# Side-chain changes at an antibody interface with a VapC toxin

The surface covered by this antibody is a patchwork of helices and loops, rich in acidic and amide side chains with nonpolar residues among them. It belongs to a VapC family toxin from a Bacteroidota type II toxin-antitoxin system, possibly one domain of the protein. Nothing here rests on measurement: all structures and outcomes are computed.

Target sequence: MDLLLDTHVLLWYISGNSLIPSKLIQTINDETNKCFISIASIWEIVIKLSLNKLEIKGGFNTIEDFLENNDFELLPIDFEHSKRLLNLELIHRDPFDRMIIVQAQAGNMTIISKDAYFKDYNIQVLW

Starting antibody Fv: VH: EVQLVESGGGLIQPGGSLRLSCAASGLLVRNYAMHWVRQAPGKGLEWVSVLSTAGKTNYADSVKGRFTISRNNSKNTLYLQMNSLRAEDTAIYYCARFRRIAFRSWGQGTLVTVSS VL: DIQMTQSPSSVSASVGDRVTITCRASQGIIRHVAWYQQKPGKAPQLLIYAASYLQSGVPPRFSGSGSGTDFTLTITSLQPEDFASYYCQQGYNPTRLTFGGGTKVEIK

In silico complex, binder last:
Amino acid sequence: MDLLLDTHVLLWYISGNSLIPSKLIQTINDETNKCFISIASIWEIVIKLSLNKLEIKGGFNTIEDFLENNDFELLPIDFEHSKRLLNLELIHRDPFDRMIIVQAQAGNMTIISKDAYFKDYNIQVLW
Amino acid sequence: EVQLVESGGGLIQPGGSLRLSCAASGLLVRNYAMHWVRQAPGKGLEWVSVLSTAGKTNYADSVKGRFTISRNNSKNTLYLQMNSLRAEDTAIYYCARFRRIAFRSWGQGTLVTVSS
Amino acid sequence: DIQMTQSPSSVSASVGDRVTITCRASQGIIRHVAWYQQKPGKAPQLLIYAASYLQSGVPPRFSGSGSGTDFTLTITSLQPEDFASYYCQQGYNPTRLTFGGGTKVEIK
């Protein structure tokens, strides 16, 4: 499976937080699964750090080191993603999550997220 | 099935050089952070070096300036070039793959002995 | 570098015993600890990652706990195949890893 983690799941995984169910940790760590992180999640993190609404022990650069050393692929935003976003139904209004949805649709990926509203879209979601 | 197979170890005099190889099958070395970890006879594990997926390298202070980690993607092989070898470099050298907060794959190791 | 202080350095135990091994980090590392088993003449094998998650195929008599600076590996009923050396390892700084000094579990 190609897995796309939402921003909260990324942060919980980096911190080793037990908020991620053990079954999903096993799925993320499965050798047959590829894991992706949207650049939209990185942008959301930067905004929260700038507003002092988030603290990352060791600083922002630890995220890049984590991705590069733990087999996470960073997804850029392209024009096709923007076209899909234009047509995405306004069920959920968070712009970062809306980008994650269209990237998962474009890449036929499964989203890892606690948020139930992802299931209202034409995408596979695991929690 | 993932396999990591080290080679290139042997007996060498102090000040000499050796190149270790780690041939991989069941994975592409370019896709993972690859490491060297060593173990002196009767001693514990010591981290030596990393090569990240972005090509970034780092080294333990004990080997910095003398050892160089690299890979050849077309041969799917990780390398450790060891120069200016010292008696304290005597160890079994393991190739290891780091993924998802742990070393998930290990080779069987190759012995390097540095003595007169 | 983040120092990992592992204790005890050795323990003598009998089959069926409970064995506890501790590891202390020189700074907070959240839950970024892995535990490895190494049998004589063999490469290390992963037991526990992220402080408490069992690697696939590891018997449930192994468990890990801890967060921050203090971490524990527990074997609840020691079996003959468990006489080996055990190492903790911090993965908090993935560009400069460190291991604990090791614990040799020996038959009494």
């Amino acid at each position: 499976m190609d897995l796309l983690l939402d921003t909260h799941v990324l942060l919980w995984y980096i911190s080793g937080n037990s908020l991620i169910p053990s079954k999903l940790i096993q799925t993320i760590n499965d050798e047959t699964n590829k894991c992706f992180i949207s650049i939209a999640s990185i942008w959301e993190i930067v905004i929260k750090l700038s507003l002092n609404k988030l603290e990352i022990k060791g600083g922002f650069n630890t995220i890049e080191d984590f991705l590069e050393n733990n087999d996470f692929e960073l997804l850029p935003i392209d024009f096709e993603h923007s076209k899909r976003l234009l047509n995405l139904e306004l069920i959920h209004r968070d712009p970062f999550d809306r980008m994650i949805i269209v990237q998962a649709q474009a890449g036929n990926m499964t989203i890892i997220s606690k948020d139930a509203y992802f299931k209202d879209y034409n995408i596979q979601v695991l929690w | 099935e993932v396999q990591l197979v080290e080679s290139g170890g042997g007996l060498i005099q102090p000040g000499g050089s050796l190149r270790l190889s780690c041939a991989a099958s069941g994975l592409l070395v370019r896709n993972y952070a690859m490491h060297w970890v060593r173990q002196a006879p009767g001693k514990g594990l010591e981290w030596v070096s990393v090569l990240s997926t972005a090509g970034k390298t780092n080294y333990a202070d004990s080997v910095k300036g003398r050892f160089t980690i690299s890979r050849n993607n077309s041969k799917n092989t990780l390398y450790l070039q060891m120069n200016s070898l010292r008696a304290e470099d005597t160890a079994i050298y393991y190739c290891a793959r780091f993924r998802r907060i742990a070393f998930r794959s290990w080779g069987q190791g190759t012995l390097v002995t540095v003595s007169s | 570098d983040i120092q990992m202080t592992q204790s005890p350095s050795s323990v003598s135990a009998s089959v069926g015993d409970r064995v506890t091994i501790t590891c202390r980090a020189s700074q907070g590392i959240i839950r970024h600890v892995a535990w490895y088993q190494q049998k004589p003449g063999k490469a290390p094998q992963l037991l526990i990652y992220a402080a408490s998650y069992l690697q696939s195929g590891v018997p449930p008599r192994f468990s890990g706990s801890g967060s921050g600076t203090d971490f524990t590996l527990t074997i609840t009923s020691l079996q003959p195949e468990d006489f080996a050396s055990y190492y903790c390892q911090q993965g908090y700084n993935p560009t400069r890893l460190t291991f604990g000094g090791g614990t040799k579990v020996e038959i009494k």

Binder residues are marked HC (heavy chain) or LC (light chain) and numbered sequentially along each chain; unmarked residues belong to the target. Each variant is built on and compared with the template, the best design so far.

At the outset, CDR-H3 lies against Asn29, Glu31, Asn70 and Asp71, and CDR-H2 meets Glu68. The light chain reaches Ile14 to Gly16, the helix bearing Ser22 and Ile25, and Asp65.

## HC Ala33 to Leu and LC Thr95 to Ile

With HC Ala33 changed to Leu and LC Thr95 to Ile, predicted binding deteriorates sharply. In the template, HC Ala33 (CDR-H1) rests against Asn69 and LC Thr95 (CDR-L3) against Asp65. The variant cannot be placed reliably on the target. Larger nonpolar groups may crowd this polar helix, but neither mutation can be singled out.

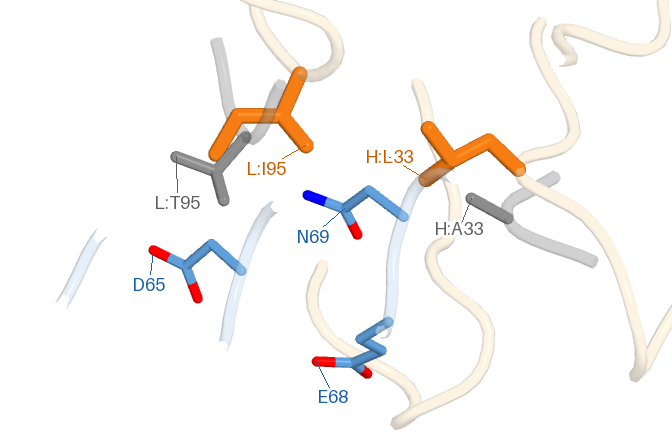
HC Ala33 to Leu and LC Thr95 to Ile near target Asp65, Glu68 and Asn69, with old side chains gray, new ones orange and target residues blue. Dashes in these pictures mark polar contacts in a single prediction; a bond that most other predictions lack is treated as absent in the text.

## HC Val50 to Asp

If HC Val50 becomes Asp, the binder is expected to bind less well. Either side chain at this CDR-H2 position only grazes Asn69, and HC Lys56 gains contact with Glu68, so the contacts do not explain the loss. A carboxylate may be unwelcome so near an acidic surface.

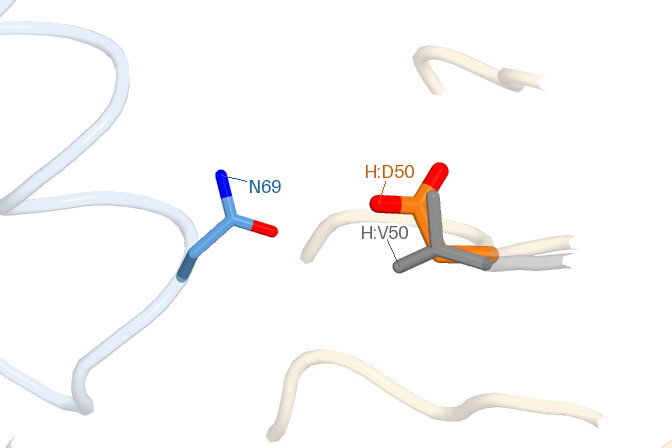
HC Val50 to Asp beside target Asn69.

## HC Tyr32 to Lys and LC Gly28 to Arg

The variant combining HC Tyr32 to Lys with LC Gly28 to Arg seems, by prediction, to bind about as strongly as the template. The lysine keeps the tyrosine's contact with Asp71 and adds a salt bridge. In CDR-L1, the arginine finds no lasting partner where glycine skimmed Lys57, and LC Arg31 loses its hydrogen bond to the Gly16 backbone. Gain and loss may cancel, and the template is kept.

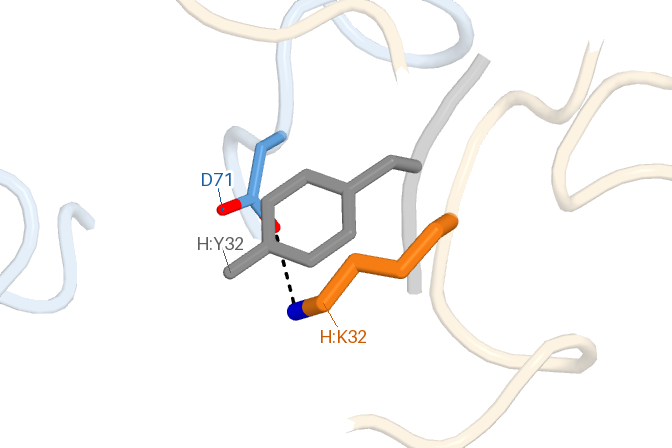
HC Tyr32 to Lys beside target Asp71.

## HC Lys56 to Arg

For HC Lys56 to Arg, the prediction is no real difference. The CDR-H2 lysine hardly reaches Asp65, whereas arginine forms salt bridges with Glu64 and Glu68. HC Ser52 also gains a hydrogen bond to Glu68. Exposed ion pairs compete with water, which may explain why these bring no clear benefit. Lysine stays.

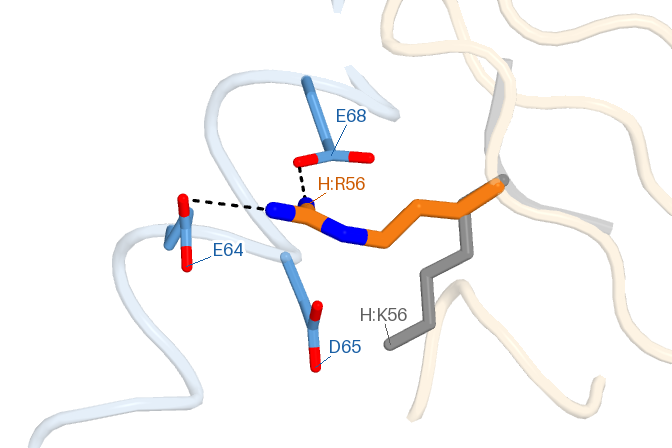
HC Lys56 to Arg with target Glu64, Asp65 and Glu68.

## HC Arg97 to Ser and HC Arg104 to Leu

On changing HC Arg97 to Ser and HC Arg104 to Leu, modelled binding falls steeply. The salt bridge from HC Arg97 to Glu31 disappears, while HC position 104 stays at the fringe of Asn29 and Glu31. Elsewhere in CDR-H3, HC Arg99 loses its bonds to Asn29 and Glu31, and HC Arg100 its bond to the Asp71 backbone. The loop probably needs some of this positive charge, although the individual shares are unknown.

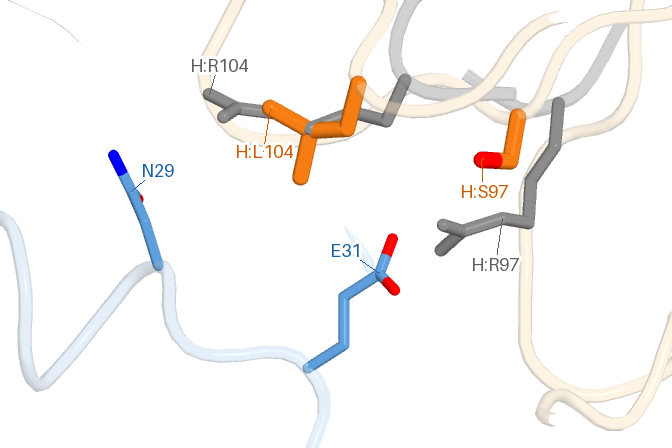
HC Arg97 to Ser and HC Arg104 to Leu near target Asn29 and Glu31.

## HC Arg99 to Ser

If HC Arg99 is replaced by Ser, the binder is predicted to bind better. The arginine forms salt bridges with Glu31 and Asp71 and hydrogen bonds to the backbone of Asn29, Asp30 and Asn33; serine merely brushes Asn70 and Asp71. However, HC Arg100 now bonds to the Asn33 backbone, and HC Thr53 gains a main-chain hydrogen bond with Glu68. A small residue may let its neighbours settle more favorably. This variant becomes the template.

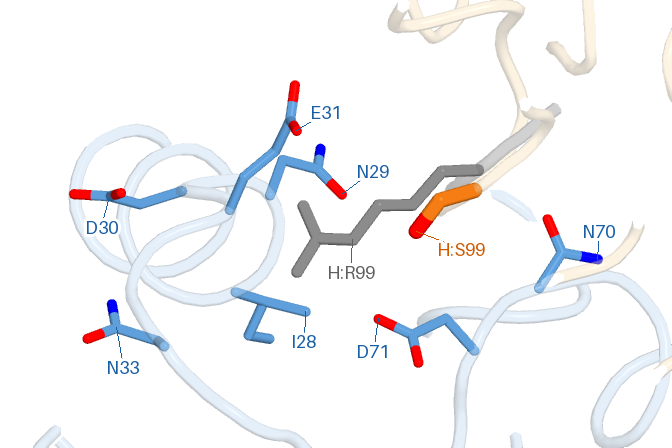
HC Arg99 to Ser among target Asn29, Asp30, Glu31, Asn33, Asn70 and Asp71.

## HC Tyr32 to Ser and HC Ser52 to Thr

Changing HC Tyr32 to Ser together with HC Ser52 to Thr appears to weaken predicted binding. The close contacts of the tyrosine with Asp71 and of HC Ser52 with Glu68 both become marginal. HC Thr53 loses its new main-chain bond and HC Arg100 its contact with Phe72, although HC Arg97 gains a salt bridge to Asp71. Either the lost ring or the added methyl group could be responsible.

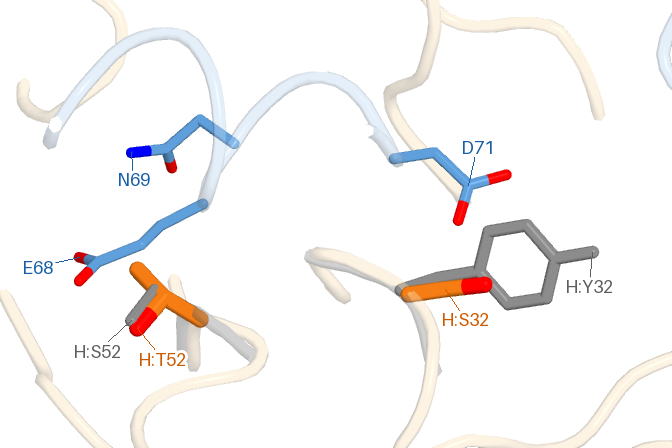
HC Tyr32 to Ser and HC Ser52 to Thr near target Glu68, Asn69 and Asp71.

## LC His32 to Asn

For LC His32 to Asn, the computed verdict is little change. The CDR-L1 histidine hydrogen bonds to the Ile14 backbone, which the shorter asparagine scarcely reaches. HC Arg100 meanwhile trades a backbone bond to Asn70 for contact with Asp71. The histidine's bond appears dispensable here, but with nothing gained the template stands.

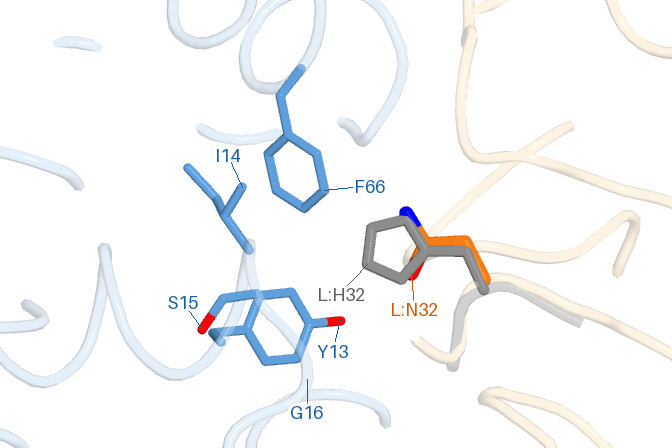
LC His32 to Asn near target Tyr13 to Gly16 and Phe66.

## HC Ser52 to Ile

With HC Ser52 changed to Ile, predicted binding deteriorates greatly. Isoleucine still lies against Glu68, but HC Thr53 loses its hydrogen bonds to that residue's backbone and HC Ala54 loses its contact. The branched side chain probably holds CDR-H2 away from the helix, consistent with the milder loss in the threonine-containing variant.

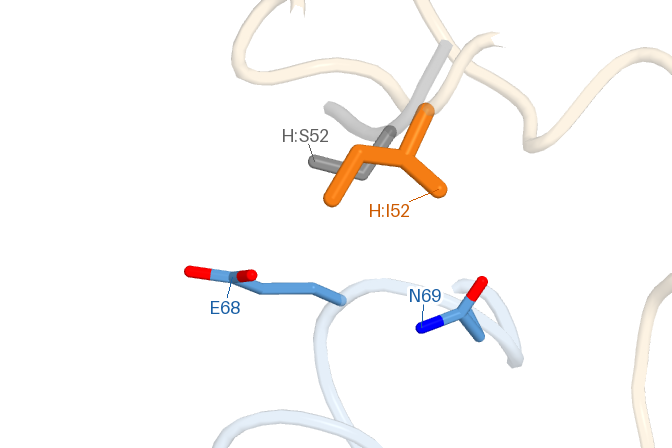
HC Ser52 to Ile beside target Glu68 and Asn69.

## HC Asn31 to Ser

If HC Asn31 becomes Ser, the binder is expected to bind equally well. Both side chains sit at the edge of the interface in CDR-H1, making only glancing contact with Asp71. HC Lys56 loses contact with Glu68 at no evident cost. The mutation is not carried forward.

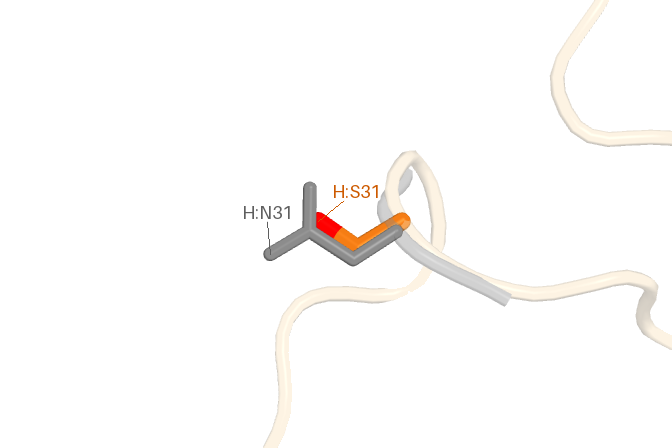
HC Asn31 to Ser, with no target residue close enough to be drawn.

## LC Tyr49 to Leu and LC Tyr53 to Phe

The variant carrying LC Tyr49 to Leu and LC Tyr53 to Phe seems, in the model, to bind more strongly than the template. Leucine preserves the framework tyrosine's contact with Asn29. In CDR-L2, phenylalanine keeps Ser22 and Ile25 and extends to Gln26. HC Arg100 shifts its packing from Asn29 to Ile28, and HC Arg104 bonds to the Asn29 backbone. Side chains without hydroxyls may fit this helix face more closely, though the credit cannot be divided. Both mutations enter the template.

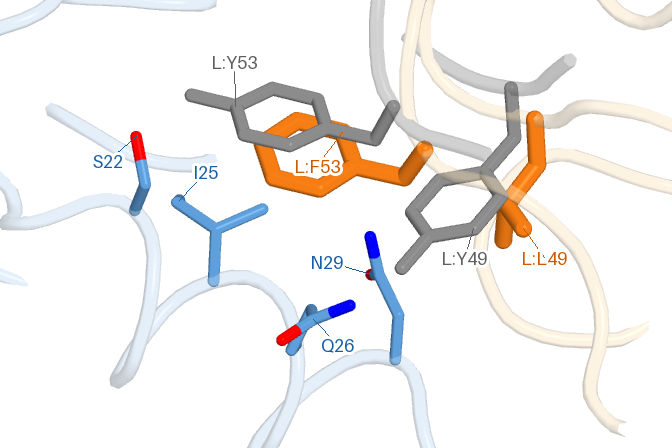
LC Tyr49 to Leu and LC Tyr53 to Phe against target Ser22, Ile25, Gln26 and Asn29.

## HC Ser99 to Asn

For HC Ser99 to Asn, the prediction is much weaker binding. In the current template, serine sits against Asp71 and hydrogen bonds to it, whereas asparagine makes only faint contacts there and nearby. HC Arg100 rearranges, losing Ile28 and its main-chain pairing with Asn70, and HC Thr53 loses its pairing with Glu68. Even modest extra bulk appears to disturb the heavy chain's fit.

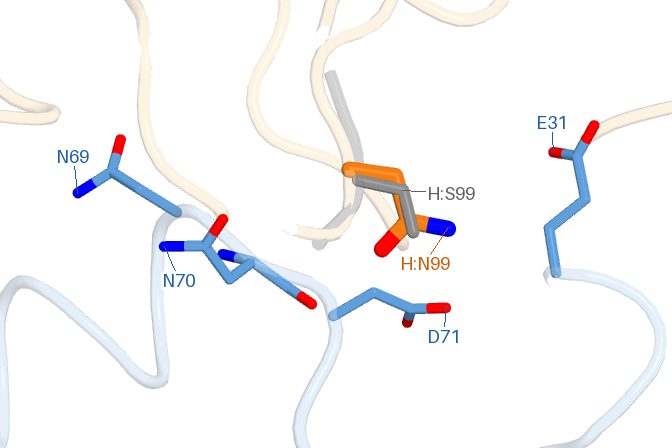
HC Ser99 to Asn near target Glu31, Asn69, Asn70 and Asp71.

## HC Ser99 to Arg

On returning HC Ser99 to Arg, modelled binding drops far below that of the template. Arginine replaces the serine's hydrogen bond with salt bridges to Glu31 and Asp71 and bonds to the Glu31 and Asn33 backbone. Yet HC Arg100 and HC Thr53 lose the same contacts as with asparagine. Size thus seems to matter more here than complementary charge.

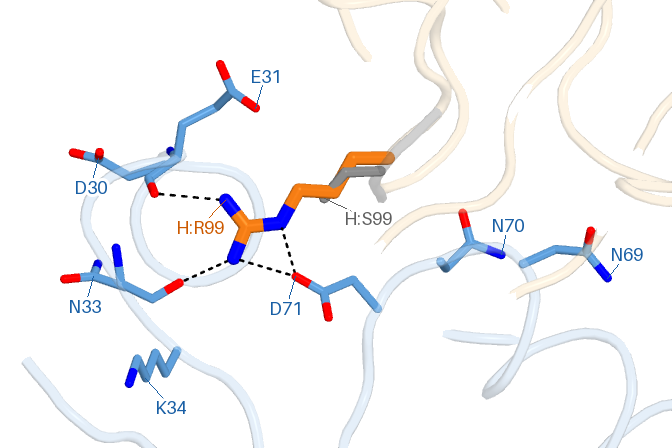
HC Ser99 to Arg among target Asp30, Glu31, Asn33, Asn70 and Asp71.

## HC Ser52 to Tyr and HC Ile101 to Trp

If HC Ser52 becomes Tyr and HC Ile101 becomes Trp, the binder is predicted to bind far worse. Tyrosine presses against Glu68 and Asn69, which serine only skirts in this template. Tryptophan keeps the isoleucine's contact with Phe66, adds Ile14 and hydrogen bonds to Tyr13. But HC Thr53 and HC Ala54 lose their hold on Glu68, just as with HC Ser52 to Ile. This casts suspicion on the tyrosine and leaves the tryptophan's own effect unknown.

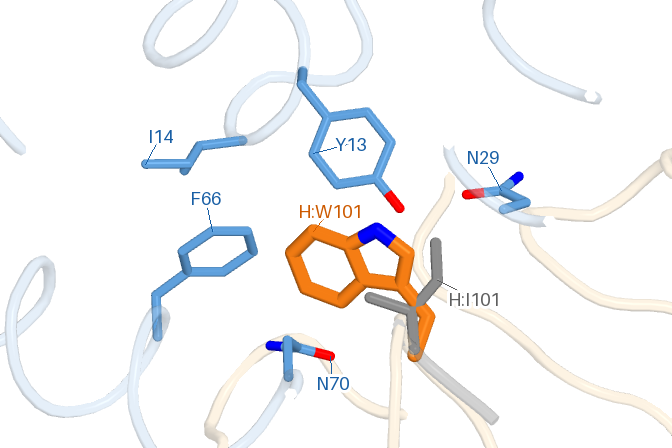
HC Ile101 to Trp near target Tyr13, Ile14, Phe66 and Asn70.

## HC Ile101 to Arg

The HC Ile101 to Arg variant appears, by computation, to bind less strongly than the template. This CDR-H3 residue keeps its backbone bond to Asn70, but exchanges packing against Phe66 for a hydrogen bond to the Ile14 backbone. A charged group is probably a poor substitute for a hydrocarbon in this nonpolar patch.

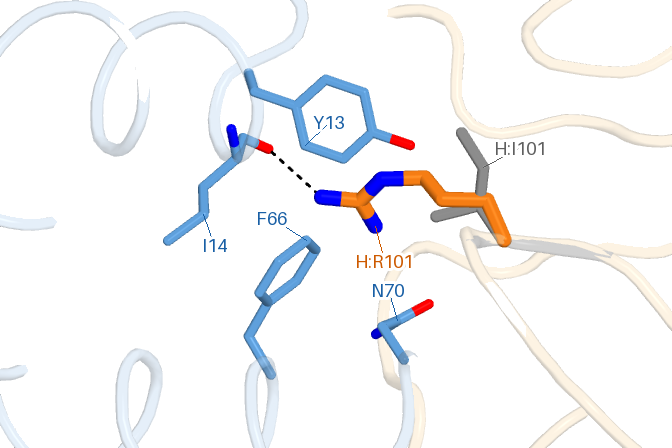
HC Ile101 to Arg near target Tyr13, Ile14, Phe66 and Asn70.

## LC Ile30 to Gly

For LC Ile30 to Gly, the computed verdict is better binding. Isoleucine leans on Ser15 and Gly16, and glycine gives up most of that contact. In exchange, LC Arg31 pairs main chain to main chain with Gly16, LC His32 bonds to the Tyr13 backbone, and HC Lys56 forms a salt bridge with Asp65. Removing the side chain plausibly lets CDR-L1 approach the target's backbone. The glycine joins the template.

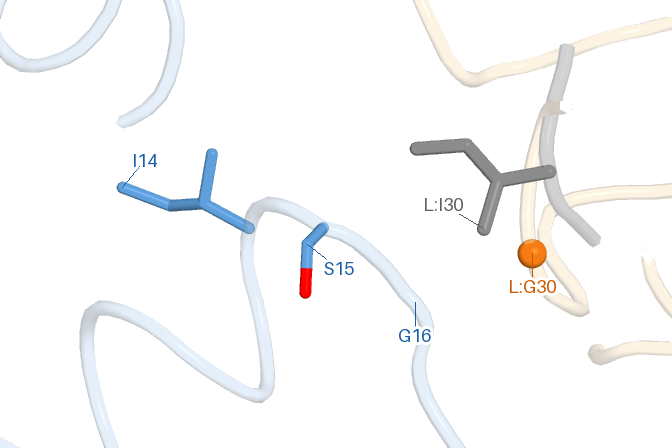
LC Ile30 to Gly beside target Ile14, Ser15 and Gly16.

## HC Arg100 to Glu

With HC Arg100 changed to Glu, predicted binding deteriorates severely, and no dependable binding arrangement emerges. The arginine lies against Asn29, Cys35 and Phe72, hydrogen bonds to the backbone of Ile28, Asp30 and Asn33, and forms a salt bridge with Asp71. Glutamate cannot donate those hydrogen bonds and would probably repel Asp71.

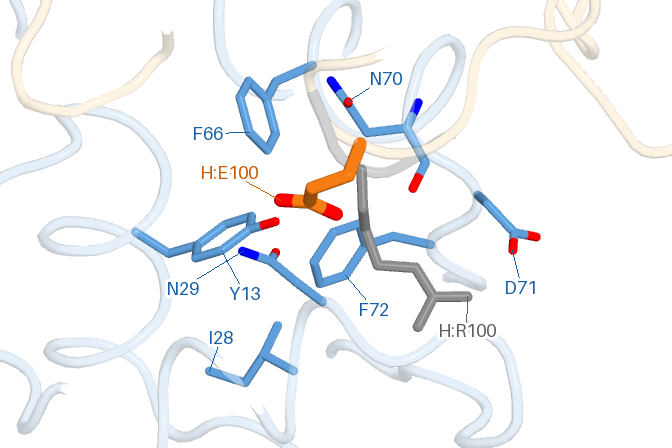
HC Arg100 to Glu, laid onto the earlier design's pose, among target Tyr13, Ile28, Asn29, Asn70, Asp71 and Phe72.

## What the target asks of a binder

The best design combines HC Arg99 to Ser, LC Tyr49 to Leu, LC Tyr53 to Phe and LC Ile30 to Gly. It is predicted to bind far better than the starting antibody, through a confidently modelled interface.

Final sequence: VH: EVQLVESGGGLIQPGGSLRLSCAASGLLVRNYAMHWVRQAPGKGLEWVSVLSTAGKTNYADSVKGRFTISRNNSKNTLYLQMNSLRAEDTAIYYCARFSRIAFRSWGQGTLVTVSS VL: DIQMTQSPSSVSASVGDRVTITCRASQGIGRHVAWYQQKPGKAPQLLILAASFLQSGVPPRFSGSGSGTDFTLTITSLQPEDFASYYCQQGYNPTRLTFGGGTKVEIK

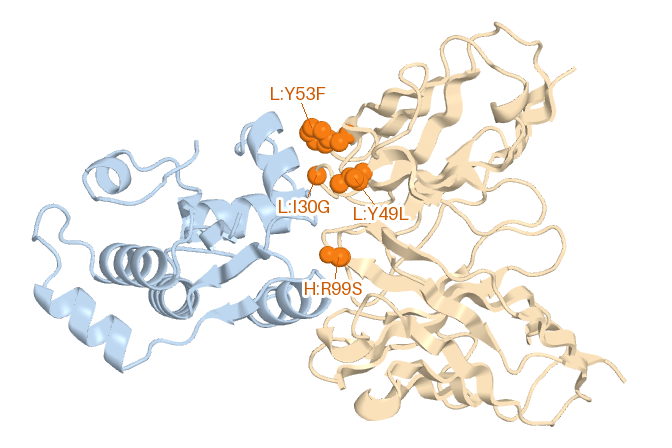
The final complex, with the target pale blue, the binder pale orange and side chains that differ from the start as orange spheres.

The predictions favor an interface centered on HC Arg100, whose positive charge and hydrogen-bond donors suit Asp71 and the backbone from Ile28 to Asn33. They favor keeping HC Arg97 and HC Arg104 near Glu31, at least as a pair, and either lysine or arginine at HC position 56 opposite the acidic helix. Nonpolar side chains are preferred at HC position 101, near Phe66, and jointly at LC positions 49 and 53, along the helix from Ser22 to Asn29.

Elsewhere the predictions favor small residues that appear to let the backbones meet: serine at HC position 99 beside Asp71, serine at HC position 52 so that HC Thr53 can reach Glu68, and glycine at LC position 30 opposite Ser15 and Gly16. They argue against bulk at these sites, against enlarging HC Ala33 and LC Thr95 together, and against acidic residues at HC positions 50 and 100. On this surface, extra side-chain contacts are not expected to pay when they cost main-chain hydrogen bonds nearby.